Client: The target is a tetratricopeptide protein, TPR_2, from Methanomicrobiales, possibly just one domain of it. Its sequence is: MFWREIELNPEEPAIWDNLGDCYEMIGESEKAIEAYFRSIELGLEDPEVYMRLADLLISQGDYEESLELFDLIITMTPDDAEVWKVRADILYELSRYSEALESVNTG

The starting binder is an antibody Fv: VH: QVQLVQSGAEVKKPGASVKVSCKASGYNFLALVIHWVRQAPGQRLEWMGWINNLSGETKYSQKFQGRVTITRDTSASTAYMELSSLRSEDTAVYYCAGRPILKYLPNRLAYWGQGTLVTVSS VL: DIQMTQSPSTLSASVGDRVTITCRASQSIDDDLAWYQQKPGKAPKLLIYDATSLQSGVPSRFSGSGSGTEFTLTISSLQPDDFATYYCQQSENDVYTFGQGTKVEIK

Co-folded model of the target and the binder:
Amino acid sequence: MFWREIELNPEEPAIWDNLGDCYEMIGESEKAIEAYFRSIELGLEDPEVYMRLADLLISQGDYEESLELFDLIITMTPDDAEVWKVRADILYELSRYSEALESVNTG
Amino acid sequence: QVQLVQSGAEVKKPGASVKVSCKASGYNFLALVIHWVRQAPGQRLEWMGWINNLSGETKYSQKFQGRVTITRDTSASTAYMELSSLRSEDTAVYYCAGRPILKYLPNRLAYWGQGTLVTVSS
Amino acid sequence: DIQMTQSPSTLSASVGDRVTITCRASQSIDDDLAWYQQKPGKAPKLLIYDATSLQSGVPSRFSGSGSGTEFTLTISSLQPDDFATYYCQQSENDVYTFGQGTKVEIK
């Protein structure tokens, strides 16, 4: 837990990222999601944090929210075929089949 | 730290157009919605519209529909507001302001540019 | 468009006073209400979002309350730095409307 660092520097995105990792490790998925979103809100641009958050949202069934993150992730790592494939899987879960096909073909 | 830096002051004649820029840094530009808000001397804040930097989708205030165009250049991390058919009552400070695109995050205008004075005089 | 009406338009107060500013919406906006402080020649500064949530770095003497159509900004003990103009702003349906402003002046 990084509670002392949060009290001293609550505007530092890396602290919230670390807190999210800690919550994820102890199985507190909702708290991990909140911490990761806070890190992103403060300006974190690390695609791995976006990916961890997106994976948590998928595991919660929050496909629309996860799609929003993947739309940003593909702008950070446009050459990663796996990212495009996962995005297509999310679109398929949302019954958006034409968009899912386009995502697979772009990847 | 998120920063929005706007282009410098402009002096225009009635009937001209003005294009104000807003360059973002310290945040993923594509993850922002950029709003444009103006304030005439001694007047209230007046919302003009926004652009979703990821999709390019825009929404305009009814008052400015047809005269305002909001665009972005993703490679330059810069949003633009163009106001056409200028009149003296368009003399104002024009602000850009940003909020995160992600719907899970609070809908708030947390980041503001320094403002750009546009003076319209004959 | 939703109309936002602030009262009072101007308020004279002394350091240490409790200051209350109200904002009324022409229709329900739930909690989609923000408060801003603006000083001459400066950009607005966000104080309150979602009607009651205090923005990071804003002094705790500022608080917001209300929902639906009536909202209040309170400054519990006015400080010299608080003489400014205050705006409410609604964001229902991705359309933004500001109130006309309330100028807080030294008595």
């Amino acid at each position: 837990m990084f509670w002392r660092e949060i009290e001293l520097n609550p505007e530092e995105p890396a602290i919230w990222d670390n807190l999210g990792d800690c919550y994820e490790m102890i199985g507190e998925s909702e708290k991990a999601i909140e911490a990761y979103f806070r890190s992103i809100e403060l300006g974190l641009e690390d695609p791995e944090v976006y990916m961890r958050l997106a994976d948590l949202l998928i595991s919660q069934g929050d496909y629309e929210e996860s799609l929003e993150l993947f739309d940003l992730i593909i702008t950070m790592t446009p050459d990663d075929a796996e990212v495009w494939k996962v995005r297509a899987d999310i679109l398929y879960e949302l019954s958006r089949y034409s968009e899912a096909l386009e995502s697979v073909n772009t990847g | 730290q998120v920063q929005l830096v706007q282009s410098g002051a402009e002096v225009k004649k009635p009937g001209a157009s003005v294009k104000v820029s807003c360059k973002a840094s310290g945040y993923n530009f594509l993850a922002l919605v950029i709003h444009w808000v103006r304030q005439a001397p001694g007047q209230r804040l007046e919302w003009m519209g926004w652009i979703n930097n990821l999709s390019g989708e825009t929404k305009y205030s009814q008052k400015f529909q047809g005269r305002v165009t909001i665009t972005r250049d993703t490679s330059a991390s810069t949003a633009y507001m163009e106001l056409s058919s200028l009149r003296s009552e368009d003399t104002a400070v024009y602000y850009c302001a940003g909020r995160p695109i992600l719907k899970y995050l609070p809908n708030r205008l947390a980041y503001w540019g320094q403002g750009t004075l546009v003076t319209v005089s004959s | 468009d939703i109309q936002m009406t602030q009262s009072p338009s101007t308020l004279s107060a002394s350091v240490g006073d409790r200051v209350t500013i109200t904002c009324r919406a022409s229709q329900s906006i739930d909690d989609d209400l923000a408060w801003y402080q603006q000083k001459p020649g400066k950009a607005p500064k966000l104080l309150i979002y979602d009607a009651t949530s205090l923005q990071s770095g804003v002094p705790s003497r500022f608080s917001g309350s209300g929902s639906g159509t009536e909202f209040t900004l309170t400054i519990s003990s006015l400080q010299p730095d608080d003489f400014a103009t205050y705006y409410c702003q609604q964001s229902e349906n991705d359309v933004y409307t500001f109130g006309q402003g309330t100028k807080v002046e030294i008595k």

How does it sit on the target?

Consultant: The model cannot place it with confidence, so it has no dependable contacts. All structures and outcomes here are computed, with a predicted interface deciding each comparison in place of an assay. Numbering is sequential along each chain; H: marks the binder's heavy chain, L: its light chain, and unprefixed residues are the target's. Each design is built on and compared with the current lead, initially this one.

Client: Take leucine in place of H:Tyr104 and phenylalanine in place of H:Leu105, both in CDR-H3 and without known partners. Do they make the binder less effective?

Consultant: Yes, it is predicted to be less effective. The pose remains uncertain, and the two mutations' effects cannot be separated.

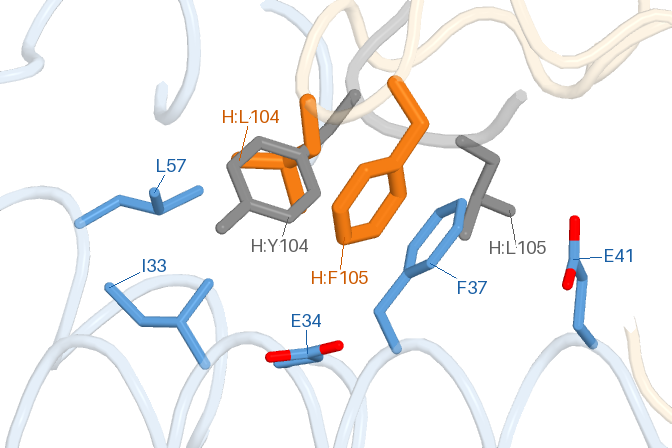
Leucine at H:104 and phenylalanine at H:105 near Phe37 and Glu41, with old side chains gray, new ones orange and target residues blue. The close-ups each come from a single predicted structure, whose polar contacts are dashed; the description keeps to bonds found in a majority of the models.

Client: With methionine alone in place of H:Tyr104, is binding stronger or weaker?

Consultant: Neither; the prediction is about equal. H:Met104 does settle against Phe37, Leu57 and Glu65, but that packing apparently isn't enough, and the current lead stays.

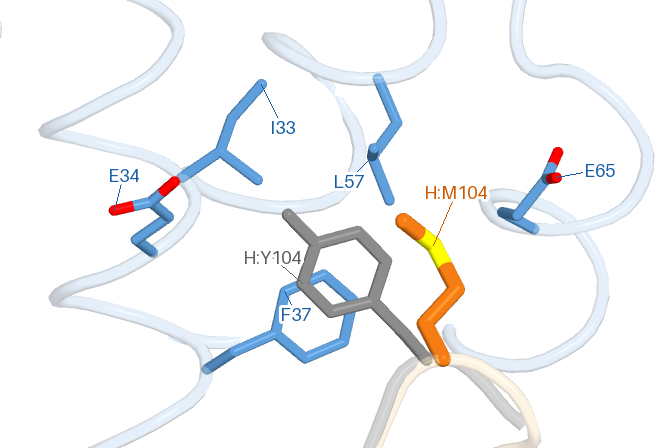
Methionine at H:104, with Phe37, Leu57 and Glu65.

Client: What would you expect from asparagine in place of H:Leu30, a CDR-H1 residue with no established contacts?

Consultant: Expect roughly unchanged binding. The placement is still unresolved, so this says little about what the position prefers. The mutation isn't kept.

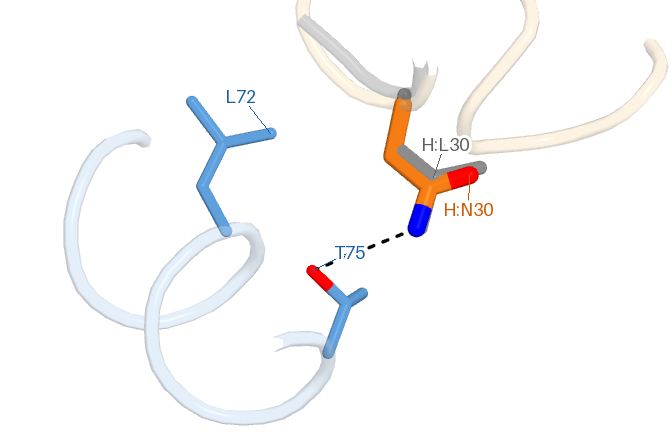
Asparagine at H:30, with Leu72 and Thr75.

Client: Does threonine in place of H:Tyr104, with arginine in place of L:Ser56 in CDR-L2, weaken the binder? Neither original has a defined partner.

Consultant: Yes, predicted binding is weaker. No reliable pose emerges to show which mutation is responsible.

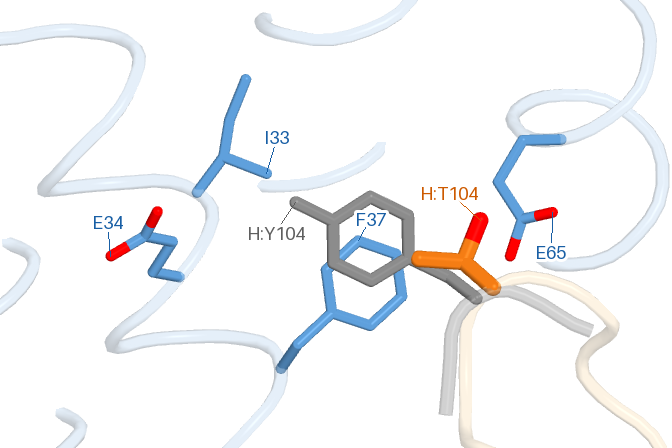
Threonine at H:104, with Glu34, Phe37 and Glu65.

Client: Now lysine in place of H:Tyr27 in CDR-H1 and tyrosine in place of H:Leu102 in CDR-H3, both unplaced so far. Stronger or weaker?

Consultant: Weaker, by the prediction. One loop loses an aromatic ring and the other gains one, but there are no trustworthy contacts to explain the result.

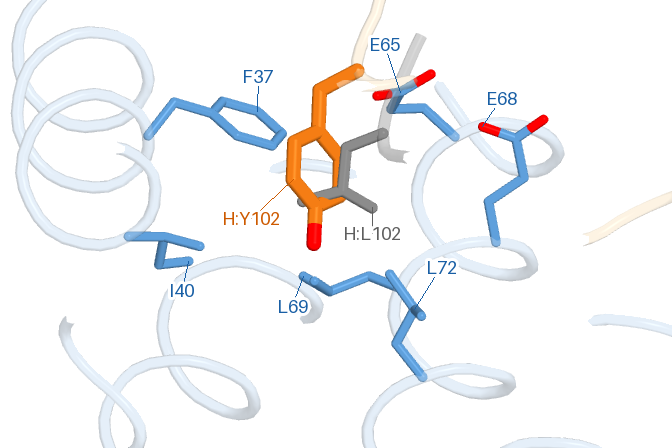
Tyrosine at H:102, with Phe37, Ile40, Leu69 and Leu72.

Client: What should I expect from asparagine in place of H:Lys103, also in CDR-H3 and without a known contact?

Consultant: Expect weaker binding, likely. The pose stays unsettled. Losing a positive charge may be costly against such an acidic target, though that is only an inference.

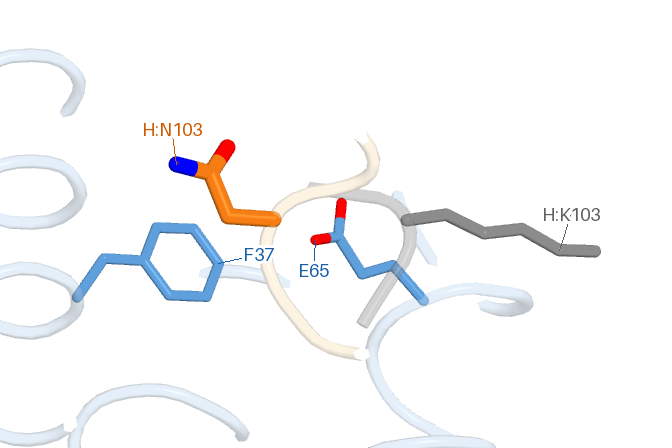
Asparagine at H:103, with Phe37 and Glu65 and the old binder overlaid on the new pose.

Client: H:Leu54 in CDR-H2 has no firm contacts either. Does tryptophan in its place make the binder less effective?

Consultant: Yes, less effective in the model. The large ring may be hard to accommodate, but the placement is too doubtful to tell.

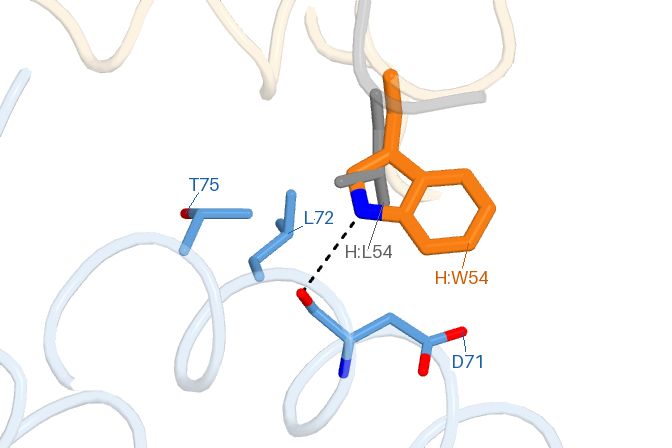
Tryptophan at H:54, with Asp71, Leu72 and Thr75.

Client: Consider arginine in place of both H:Leu105 and L:Ser56, neither with a known partner. Stronger or weaker?

Consultant: Predicted weaker, again without a dependable pose. Added positive charge seems insufficient in itself, even on an acidic target. The starting design remains the current lead.

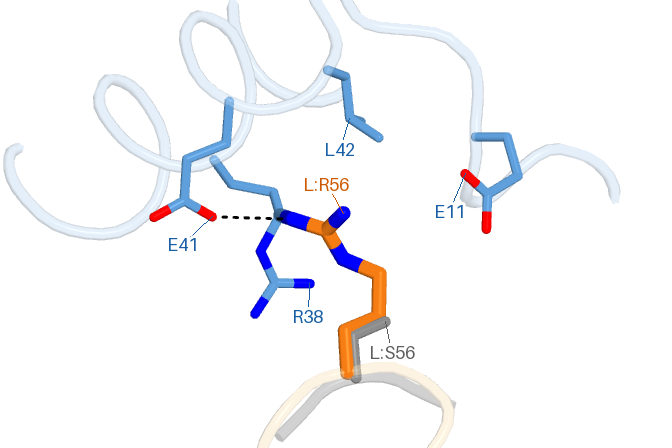
Arginine at L:56, with Glu11, Arg38, Glu41 and Leu42 and the old binder overlaid on the new pose.

Client: What would you expect from histidine in place of the still unplaced H:Tyr104?

Consultant: Expect stronger binding, probably; this becomes the current lead. H:His104 lies against Phe37 and hydrogen-bonds to Glu34 and Glu65. Its compact ring with polar nitrogens plausibly suits an aromatic surface flanked by carboxylates. Methionine packs here without those bonds, and tyrosine's longer reach may misplace its hydroxyl.

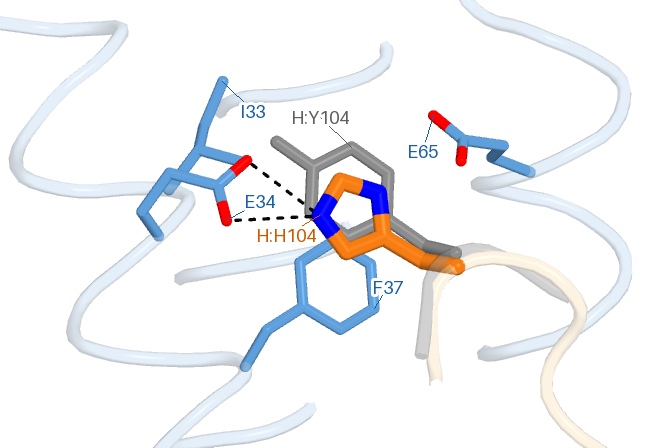
Histidine at H:104, with Ile33, Glu34, Phe37 and Glu65.

Client: In this lead, H:Leu30 rests on Thr75. Does isoleucine in its place reduce binding?

Consultant: Yes, predicted binding drops, and the pose becomes uncertain. Isoleucine branches closer to the backbone, so shape may matter here. The neutral asparagine result came before this contact was established.

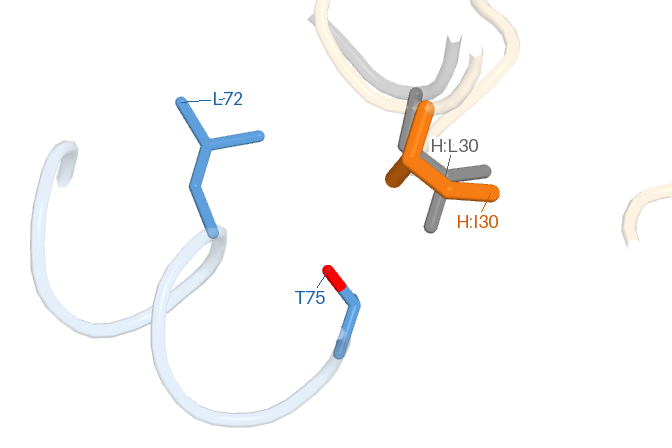
Isoleucine at H:30, with Leu72 and Thr75.

Client: H:Leu102 nestles against Glu68, Leu69 and Leu72. With arginine in its place, stronger or weaker?

Consultant: Much weaker, the model predicts, with no reliable placement left. Despite the nearby glutamate, a charged group probably sits poorly against the target's leucines.

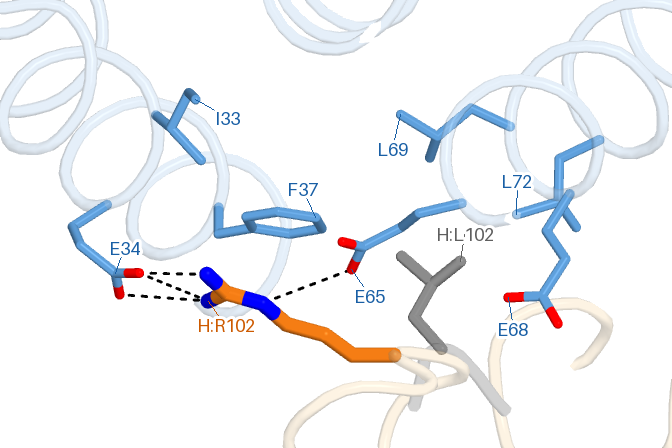
Arginine at H:102, with Glu68, Leu69 and Leu72.

Client: And what would you expect from serine in place of that same H:Leu102?

Consultant: Expect far weaker binding. The model again loses track of the pose. Small, polar serine presumably leaves the hydrophobic patch uncovered.

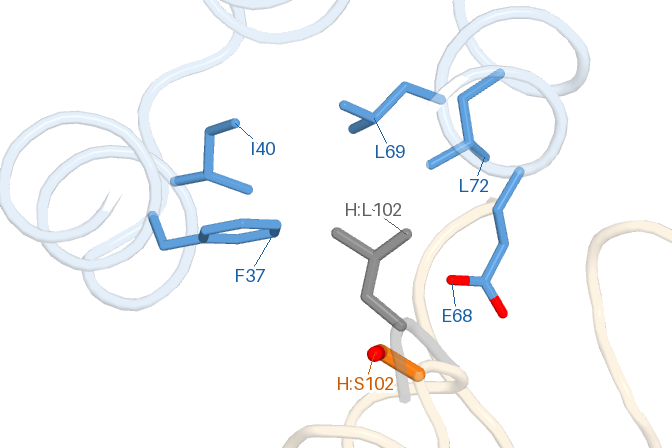
Serine at H:102, overlaid on the earlier design's pose, with Phe37, Leu69 and Leu72.

Client: H:Tyr111 in CDR-H3 just grazes Glu41, while L:Asp30 in CDR-L1 makes no lasting contact. Do glutamate in place of H:Tyr111 and serine in place of L:Asp30 make the binder less effective?

Consultant: No, it is predicted to be more effective, and both carry forward in the current lead. Neither new residue touches the target consistently, so the contacts don't explain the gain, and neither can be credited alone.

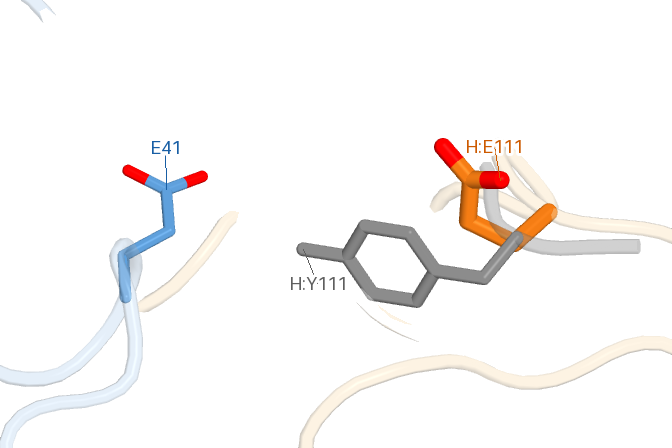
Glutamate at H:111, with Glu41.

Client: Next, glycine in place of H:Leu30, which lies on Thr75, and asparagine in place of H:Arg108, which forms a salt bridge from CDR-H3 to Glu41. Stronger or weaker?

Consultant: Far weaker in the prediction, and the binder no longer docks convincingly. A packing side chain and a charge pair go together, so either loss or both could be responsible.

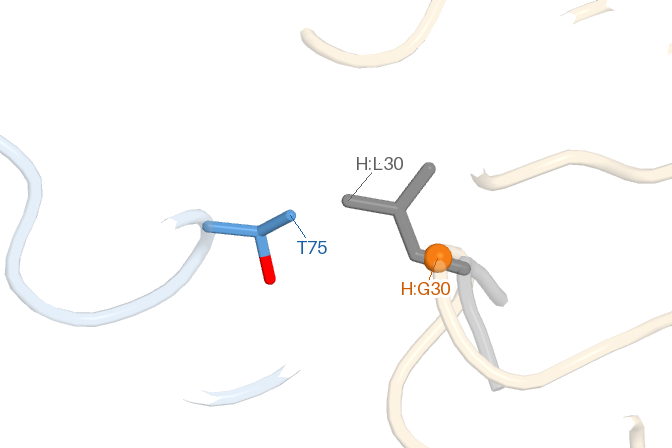
Glycine at H:30, with Thr75.

Client: H:Leu105 presses against Phe37 and Glu41, and H:Pro106 brushes Glu41. What would you expect from histidine in place of H:Leu105 and lysine in place of H:Pro106?

Consultant: Expect much weaker binding. The placement becomes unreliable. Histidine may cover Phe37 less well, or the loop may need proline's rigidity; this design cannot distinguish the two.

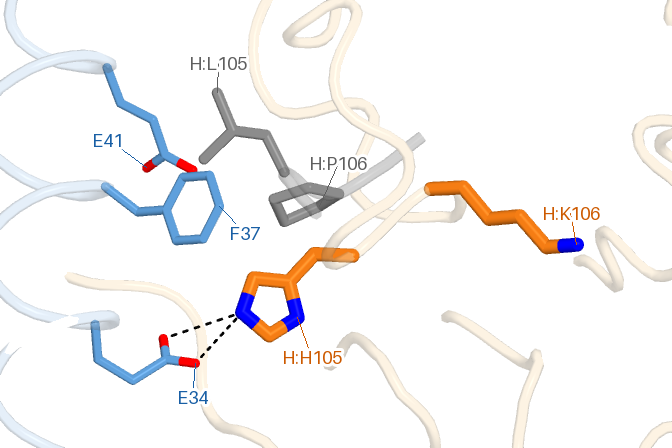
Histidine at H:105 and lysine at H:106, with Glu34, Phe37 and Glu41.

Client: H:Leu54 leans on Asp71 and Leu72. Does alanine in its place make the binder less effective?

Consultant: Yes, far less by the prediction, with no settled pose. Alanine is probably too short to reach that helix. Since tryptophan also fares worse, in the starting design, a medium-sized hydrophobic side chain seems to suit the position.

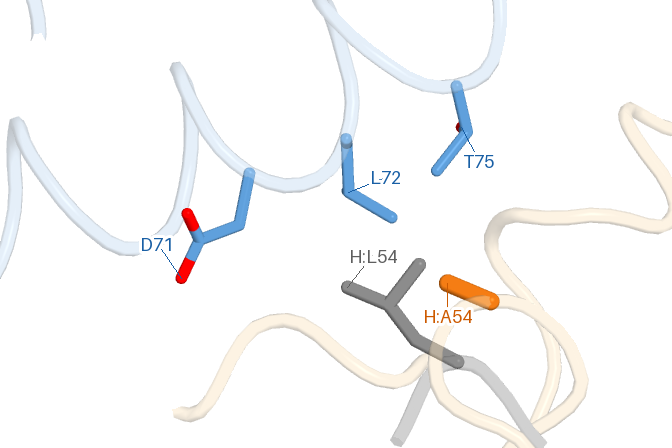
Alanine at H:54, with Asp71, Leu72 and Thr75.

Client: Take phenylalanine in place of H:Leu102, which contacts Glu68, Leu69 and Leu72. Stronger or weaker?

Consultant: Predicted to be much stronger, so it becomes the current lead. H:Phe102 keeps Leu69 and Leu72, leaves Glu68, and reaches Phe37 and Ile40. The larger nonpolar ring likely fills the space between these helices better, consistent with the arginine and serine results. The earlier tyrosine adds a hydroxyl, but comes with a second mutation in a different background, so it isn't a clean comparison.

Nearby contacts shift too. H:Leu54 and H:Ile101 now pack against Glu68, while H:Lys103 loses its packing and backbone hydrogen bond there. H:Asn28 bonds to Glu45 through its side chain instead of a backbone link.

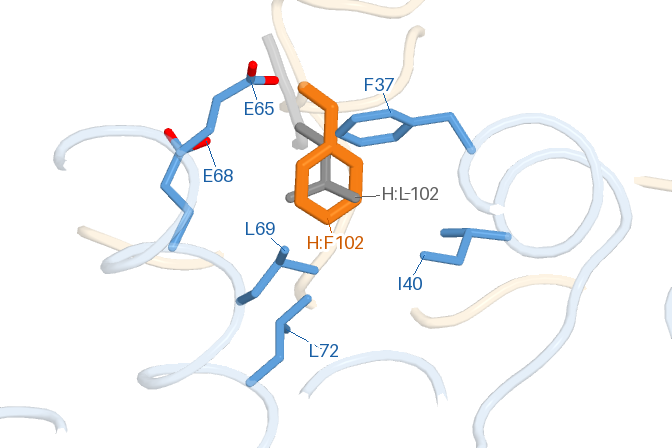
Phenylalanine at H:102, with Phe37, Ile40, Leu69 and Leu72.

Client: Which design is best overall?

Consultant: That last one, carrying H:Phe102, H:His104, H:Glu111 and L:Ser30. It is predicted to bind far better than the start, though confidence in its interface is only moderate.

Its sequence is: VH: QVQLVQSGAEVKKPGASVKVSCKASGYNFLALVIHWVRQAPGQRLEWMGWINNLSGETKYSQKFQGRVTITRDTSASTAYMELSSLRSEDTAVYYCAGRPIFKHLPNRLAEWGQGTLVTVSS VL: DIQMTQSPSTLSASVGDRVTITCRASQSISDDLAWYQQKPGKAPKLLIYDATSLQSGVPSRFSGSGSGTEFTLTISSLQPDDFATYYCQQSENDVYTFGQGTKVEIK

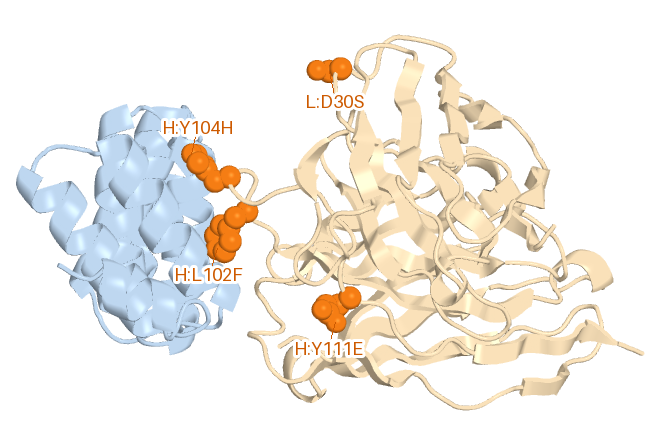
The final complex, with the target pale blue, the binder pale orange and side chains that differ from the start as orange spheres.

Client: What does this target want from a binder?

Consultant: The predictions favor a hydrophobic center with a polar rim, both supplied by the heavy chain. H:102 does best with a large nonpolar ring against Phe37, Ile40, Leu69 and Leu72. H:104 favors histidine, which in the final model packs on Phe37 and hydrogen-bonds to Glu65, as does the backbone of H:Lys103. Leucine is preferred at H:54, against Glu68, Asp71 and Leu72, and over isoleucine at H:30, against Thr75.

Other contacts look worth preserving, though no single mutation tests them: H:Leu105 on Phe37, the H:Arg108 salt bridge to Glu41, H:Tyr27 packing on Ile40 and bonding to its backbone, and H:Asn28 bonding to Glu45.

The predictions argue against charged or small polar residues at H:102, very small or very bulky ones at H:54, and removing the lysine at H:103. Although the target is acidic, they give no support to trading hydrophobic packing for positive charge.